Researcher: The target is a DUF3247 family protein from Lysobacter. Which part of its surface does the binder, a 90-residue minibinder, cover?

Target sequence: MNPTAERVFTRPEDIEHLRGQIRELCEGAFVRLTLRDGDVQQGTVSARPQAQVFFGPDGEEGTNATVRLVDPAMDPVGATQREFWLDQIVRIERLDPP

Starting binder sequence: GEAELERAEEVARELLRRLLERFDPGRRREQVREAVAELKRRLPGMLEHYLEAVVRNAVVRLTATGDRERAFRTGVFLLRLFARRQARAQ

Here is the predicted structure of the unmutated complex.
Amino acid sequence: MNPTAERVFTRPEDIEHLRGQIRELCEGAFVRLTLRDGDVQQGTVSARPQAQVFFGPDGEEGTNATVRLVDPAMDPVGATQREFWLDQIVRIERLDPP
Amino acid sequence: GEAELERAEEVARELLRRLLERFDPGRRREQVREAVAELKRRLPGMLEHYLEAVVRNAVVRLTATGDRERAFRTGVFLLRLFARRQARAQ
């Protein structure tokens, strides 16, 4: 039984976009995420997102993923992990240059 | 195990402390490469990309904030996180 998501993707171009985001969000990358609502989040990727199958709100089957960030510098006590659905992300900036 | 995690953390603390104390922004790429190479030599079981992430995250925090202690704690935190991730995957 697949978990649910508020949004799922089925079109090849949308799934390829999702895979592109996953490639940018490797474990350990220090990133700044611009979200759909204009909010900006910053942190280190603690768990690389994996494209998974979910049921959407209308019962349709599709693909999405989540990314988890930590930022020990802003919150040294354990409440540091934040999780975001990749469909919420409109821009990813890498802050740790090669 | 637990002893390996503690050794990994001890090695990371030593090397990060040295790196951050002597860090020169004009030599960032060389110093990062050198630190990663030394970490890999001392911790051959750790995946290199995790060691790279540890060093880069510490260095970028030092560069952005000037706060050596926070940069140090960030690096140690990430080393512990990735070492545990590796152990769980085994």

Modeller: It covers a patch of strands, including target G28, F30, T44 and V70, and the loops around them, which carry E27, S46, P72, A73 and the C-terminal tail. The binder's third and fourth helices make most of the contacts. All structures and outcomes here are computed predictions, untested by experiment.

Researcher: The starting design is our baseline, and each candidate is built on the best so far. True or false: with L to K at position 78, predicted binding stays about equal.

Modeller: False; it is far worse. Binder L78, in helix 4, rests against target T44, and the lysine variant has no reliable docked structure. Burying a charge there is probably costly.

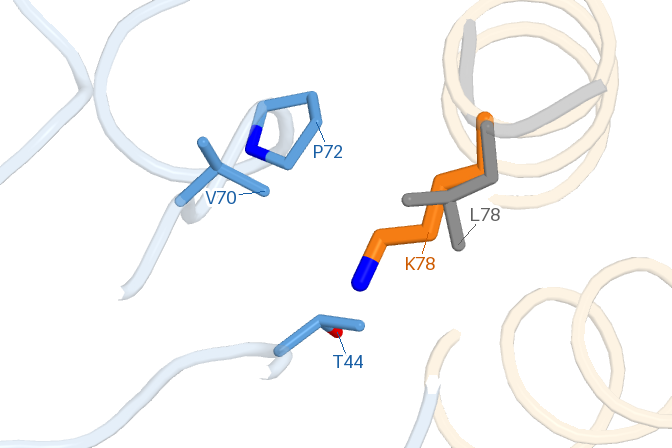
L to K at position 78, overlaid on the baseline pose near target T44, V70 and P72, with the old side chain gray, the new one orange and target residues blue. These views use one predicted model apiece and draw its polar contacts as dashes; some don't hold up in repeat predictions, and the text doesn't count them.

Researcher: Is N to Y at position 57 enhancing, neutral or detrimental?

Modeller: Strongly detrimental to predicted affinity. Binder N57, in helix 3, hydrogen bonds to target T44 and the backbone of G28. With tyrosine the model cannot place the binder confidently, plausibly because the ring cannot reproduce the small amide's bonds.

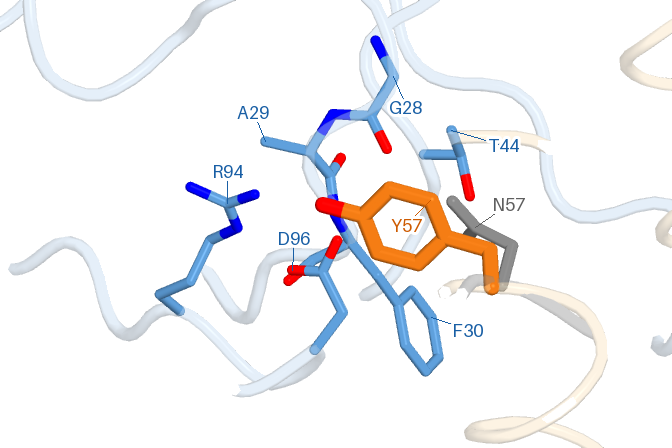
N to Y at position 57, overlaid on the baseline pose near target G28, F30 and T44.

Researcher: Does affinity improve with V to A at position 60, R to I at position 61 and A to M at position 64?

Modeller: Yes, predicted affinity improves, and this becomes the baseline. All three lie in helix 3. A60 keeps the valine's contact with target F30 and adds D96. I61 gives up the arginine's salt bridge to target D71 but lies against F30 and A73. M64 reaches target F30 and L95, where alanine had no steady contact. Binder R56 also gains a hydrogen bond to the target's D96 backbone. More nonpolar cover for the F30 ring may help, though no single mutation can take the credit.

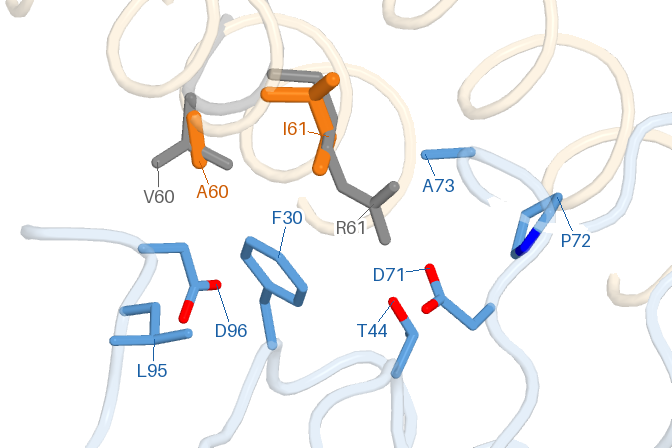
R to I at position 61 and V to A at position 60, with target F30, D71, A73 and D96.

Researcher: Is the effect of R to M at position 56 positive, negative or null?

Modeller: Sharply negative, as modelled. In this baseline, binder R56 in helix 3 forms a salt bridge and a backbone hydrogen bond with target D96. Methionine still touches D96 but makes neither. Those bonds appear to outweigh any repulsion between the arginine and nearby target R94.

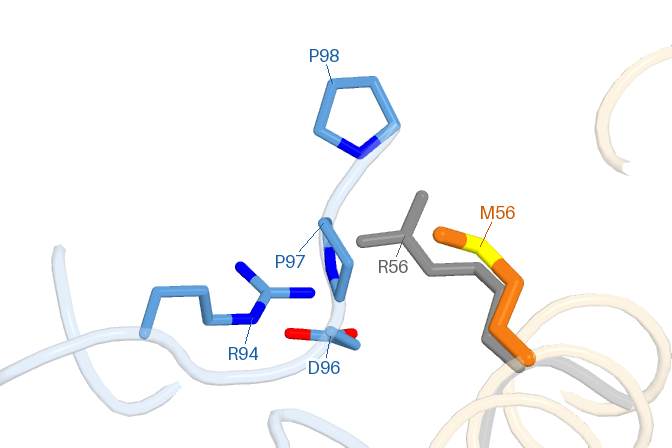
R to M at position 56, beside target R94, D96, P97 and P98.

Researcher: Might M to A at position 64 be expected to bind more poorly?

Modeller: Yes, much poorer binding is expected. Without the methionine's reach to target F30 and L95, no convincing complex emerges. The starting design docks with alanine here, so the long side chain seems necessary specifically alongside binder A60 and I61.

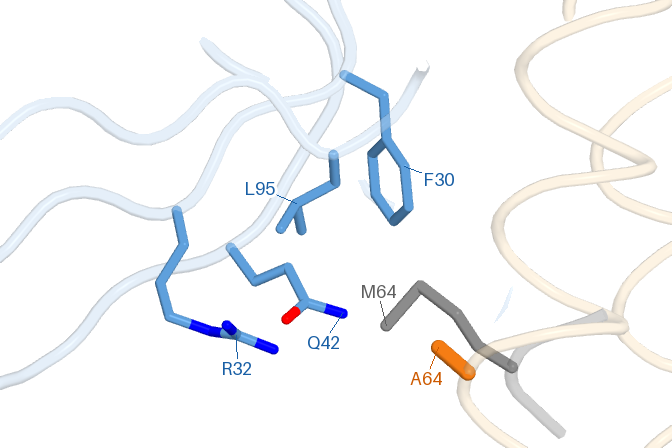
M to A at position 64, near target F30, R32, Q42 and L95.

Researcher: True or false: a candidate with N to V at position 57, R to M at position 70 and F to H at position 82 roughly matches the baseline.

Modeller: False; predicted binding is far worse, and the docking is uncertain. Valine cannot make the asparagine's bonds to target G28 and T44. In helix 4, binder R70 only grazes target A73 and M74, while F82 lies against E27 and G28, where histidine is smaller and more polar. The separate effects are unresolved.

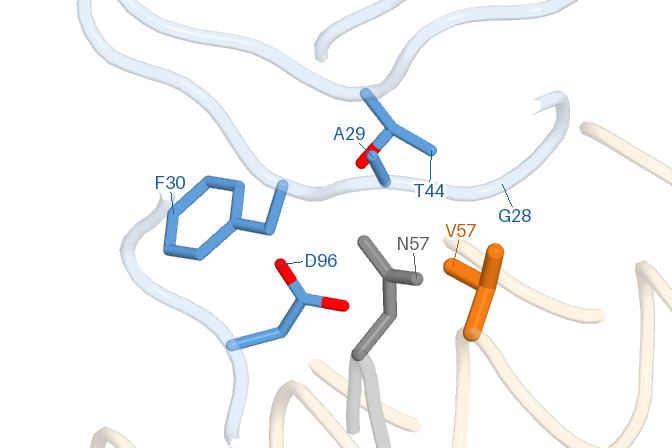
N to V at position 57, near target G28, F30 and T44.

Researcher: How would you classify R to Q at position 56?

Modeller: Highly detrimental in the prediction. Glutamine is polar but shorter and uncharged, and it only brushes target D96 and P97. Binder R28, in helix 2, also loses its hydrogen bonds to the target's P97 and P98 backbone, suggesting that R56 helps hold that tail in place.

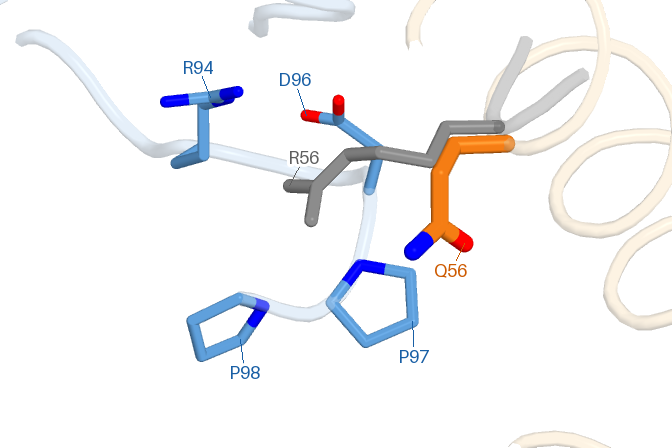
R to Q at position 56, beside target R94, D96, P97 and P98.

Researcher: Do R to E at position 56, N to L at position 57 and R to I at position 70 improve affinity?

Modeller: No, predicted affinity drops steeply, with no dependable placement. Glutamate brings a negative charge toward target D96, and leucine has no polar group for G28 or T44. Either could matter more than the binder arginine's faint contact with target A73 and M74, but the mutations are not separated.

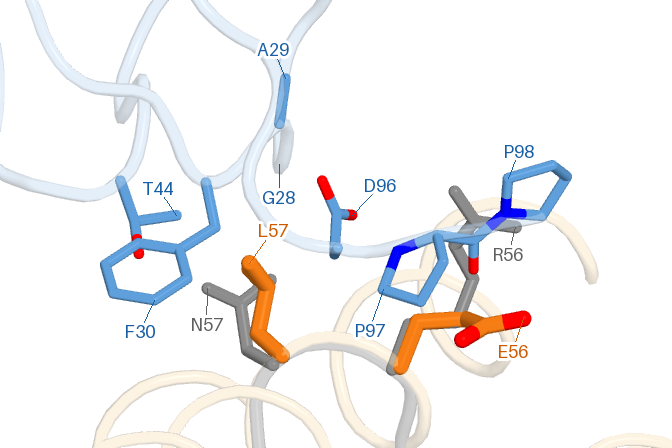
R to E at position 56 and N to L at position 57, overlaid on the baseline pose near target G28, T44 and D96.

Researcher: Positive, negative or null for D to S at position 67?

Modeller: Positive in the model, so S67 is carried forward. Neither residue has a steady target contact from this binder loop. However, binder R73 gains hydrogen bonds to the backbone of target P72 and A73. The loop may let helix 4 settle differently, though the contacts do not show how.

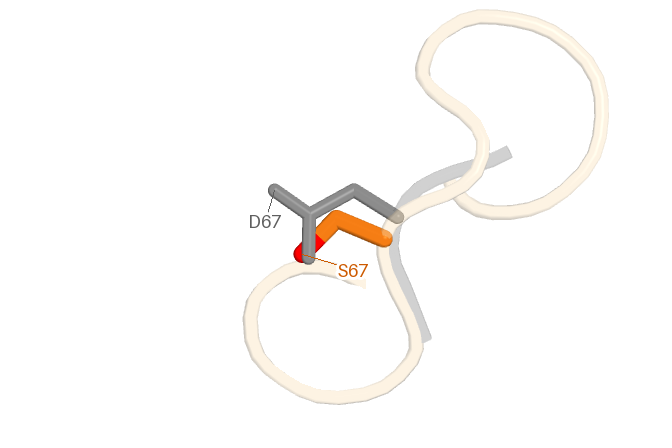
D to S at position 67, with no target residue close enough to draw.

Researcher: Might R to E at position 56, by itself, weaken binding?

Modeller: Yes, far weaker binding is expected. Glutamate makes only glancing contact with target D96 and P97. Binder R28 loses its bond to the target's P98 backbone, and binder A60 leaves D96. Since neutral replacements also fare badly, losing the arginine's bonds may matter as much as any new repulsion.

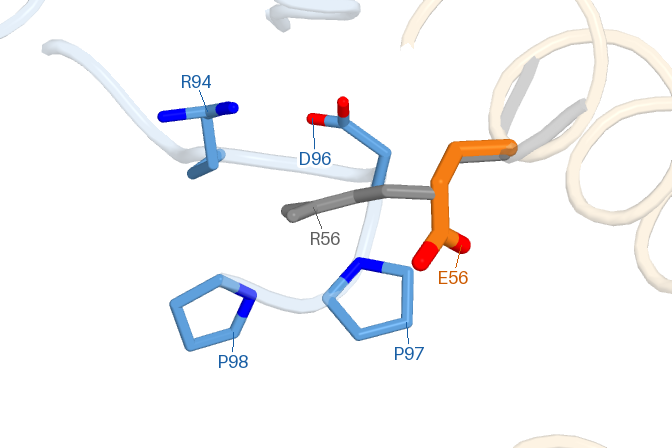
R to E at position 56, beside target R94, D96, P97 and P98.

Researcher: True or false: Y to R at position 50 leaves binding about the same.

Modeller: False; it is predicted to bind better and becomes the baseline. The tyrosine in helix 3 hydrogen bonds to target E27, whereas arginine forms a salt bridge while still lying against it. Binder H49 gains a hydrogen bond to E27 too, although binder F82 loses touch with target G28. Pairing the acid with a positive charge probably explains the gain.

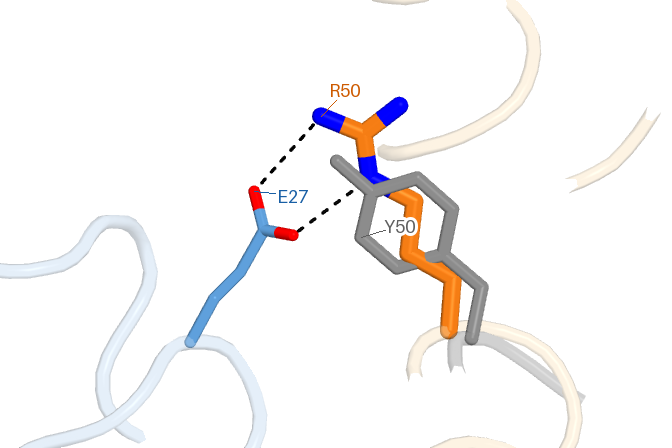
Y to R at position 50, with target E27.

Researcher: Classify R to E at position 50, I to P at position 61 and F to Y at position 82 together.

Modeller: Severely detrimental, as computed, with no trustworthy binding arrangement. Glutamate replaces the salt bridge to target E27 with a like charge. Proline may distort helix 3 where isoleucine meets target F30 and A73, and tyrosine adds a hydroxyl to the ring beside E27. Their individual shares are unknown.

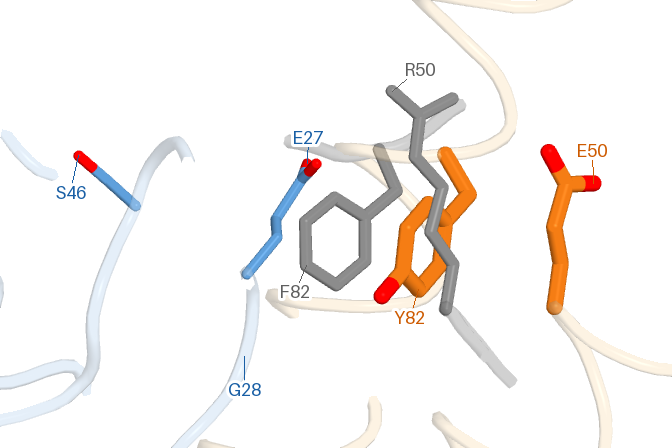
F to Y at position 82 and R to E at position 50, near target E27, G28 and S46.

Researcher: Is affinity better with R to S at position 56, R to Q at position 70 and F to W at position 82?

Modeller: No, predicted affinity drops. S56 hydrogen bonds to target D96 but loses the salt bridge. Q70 scarcely reaches target A73, and binder T74 loses its bond to that residue's backbone. W82 keeps target E27, adds G28 and bonds to the S46 backbone. The drop is milder than with other replacements of R56, perhaps thanks to the serine's bond or the tryptophan's contacts.

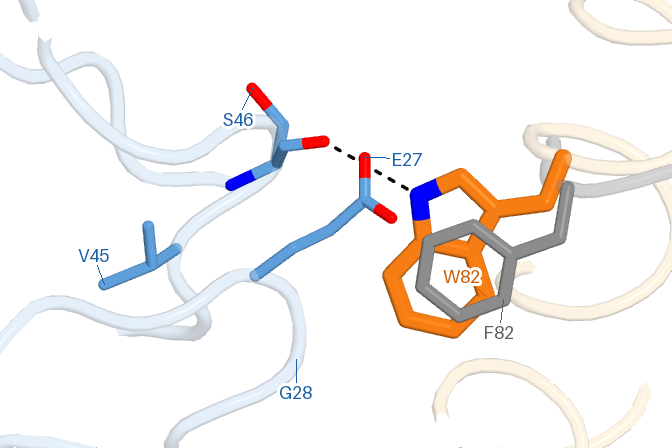
F to W at position 82, near target E27, G28, V45 and S46.

Researcher: Is N to V at position 57, alone, positive, negative or null?

Modeller: Strongly negative for predicted binding. Valine touches target F30 but loses the bonds to G28 and T44. Binder R70 and R73 also lose contacts with the target's P72–A73 loop. The asparagine's bonds therefore seem to position the wider interface.

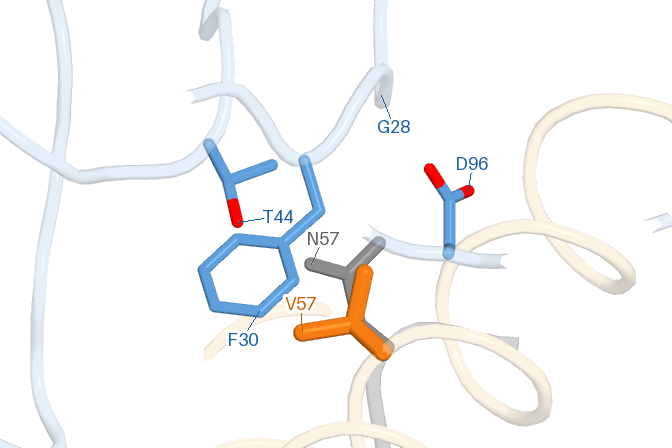
N to V at position 57, with target G28, F30, T44 and D96.

Researcher: Might I to V at position 61 bind more poorly?

Modeller: No; predicted binding is similar, and the baseline keeps isoleucine. Valine preserves the contacts with target F30 and A73, while binder N57 picks up F30 and binder M64 regains L95. The isoleucine's extra carbon appears dispensable.

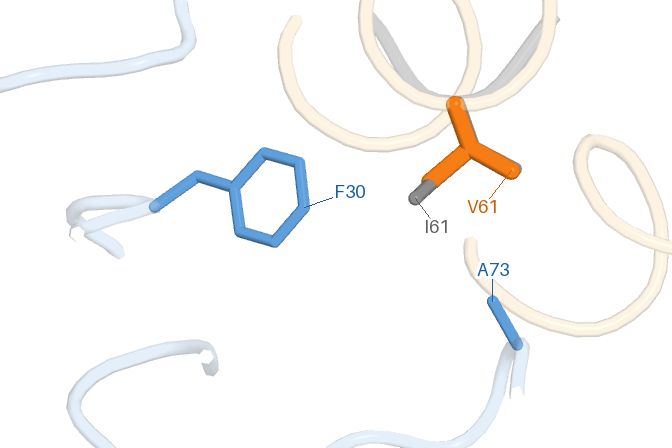
I to V at position 61, with target F30 and A73.

Researcher: True or false: R to E at position 29, R to Q at position 50 and T to S at position 74 leave binding about equal.

Modeller: False; it is predicted to be far worse. Position 29, in helix 2, hardly meets target P98 either way. Q50 loses the salt bridge to target E27. In helix 4, S74 loses the threonine's fit against target P72 and its bond to the A73 backbone. Binder R28 also lets go of target P97 and P98. Several edges loosen together, so no one mutation can be blamed.

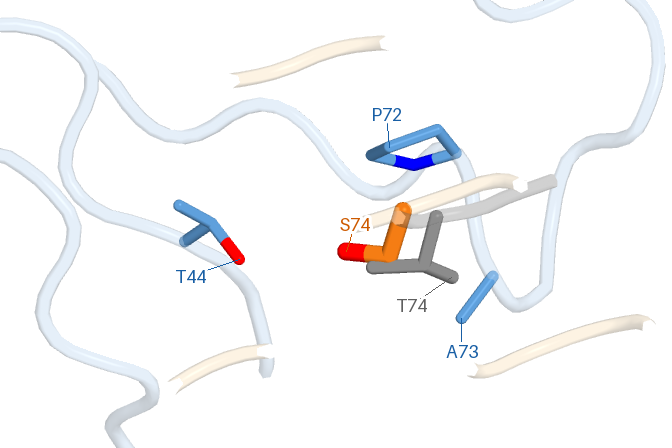
T to S at position 74, near target T44, P72 and A73.

Researcher: How do you classify R to Y at position 50, N to L at position 57 and M to V at position 64?

Modeller: Heavily detrimental, with no well-defined complex predicted. The mutations remove the salt bridge to target E27, the bonds to G28 and T44, and the long side chain over F30. Earlier candidates suggest that each matters, although this one cannot separate them.

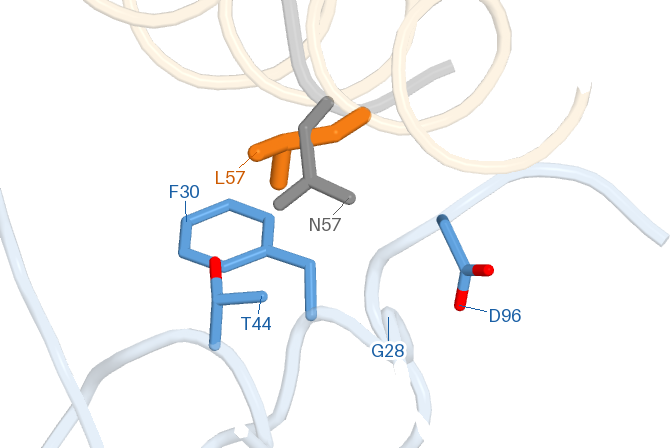
N to L at position 57, near target G28, F30 and T44.

Researcher: Does affinity improve with R to K at position 70, F to L at position 77 and L to R at position 78?

Modeller: No, predicted affinity falls sharply, and the binder's position is unresolved. Lysine shortens the side chain that meets target A73, leucine removes the ring lying on target V70 and P72, and arginine brings a charge to T44. That charge is a plausible culprit, given the result for lysine at position 78, but it is not isolated here.

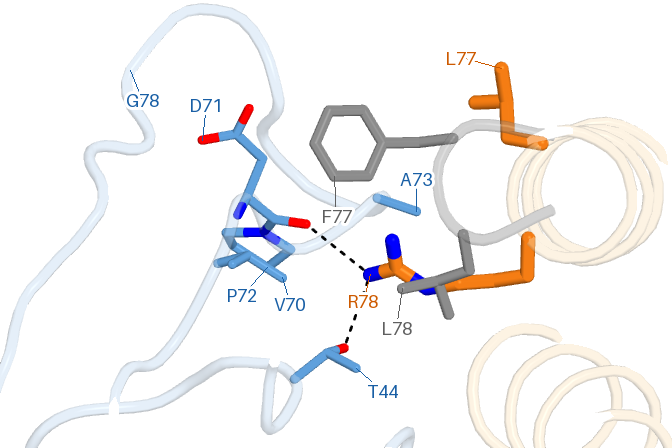
L to R at position 78 and F to L at position 77, near target T44, V70 and P72.

Researcher: Which design is best overall?

Modeller: The one carrying R50, A60, I61, M64 and S67. It is predicted to bind far better than the start, with a confidently modelled interface.

Final binder sequence: GEAELERAEEVARELLRRLLERFDPGRRREQVREAVAELKRRLPGMLEHRLEAVVRNAVAILTMTGSRERAFRTGVFLLRLFARRQARAQ

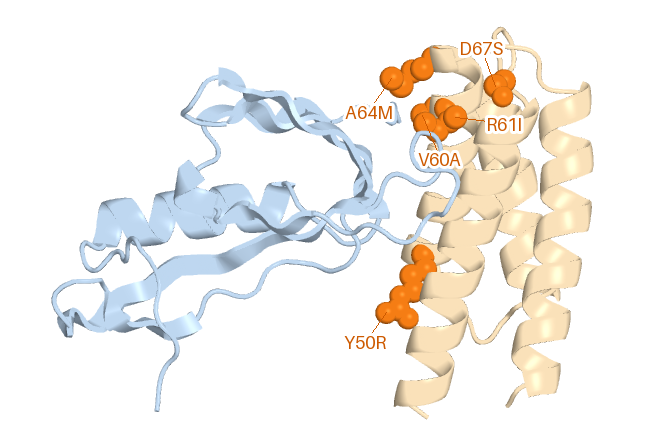
The final complex, with the target pale blue, the binder pale orange and side chains that differ from the start as orange spheres.

Researcher: What does this target want from a binder?

Modeller: The predictions favor a nonpolar center with precisely placed polar partners. Binder N57 supplies a small amide for target G28 and T44, while arginines at binder positions 50 and 56 pair with target E27 and D96. Target F30 is covered by binder A60, isoleucine or valine at 61, and a long methionine at 64. Binder L78 suits target T44, and serine is preferred to aspartate at binder loop position 67.

Binder R28, R73, T74, F77, F82 and R85 complete the rim, though none is tested alone. The predictions argue against a positive charge at binder position 78, an aromatic or aliphatic side chain at 57, cutting 64 back to alanine, or giving up the positive charges facing target E27 and D96.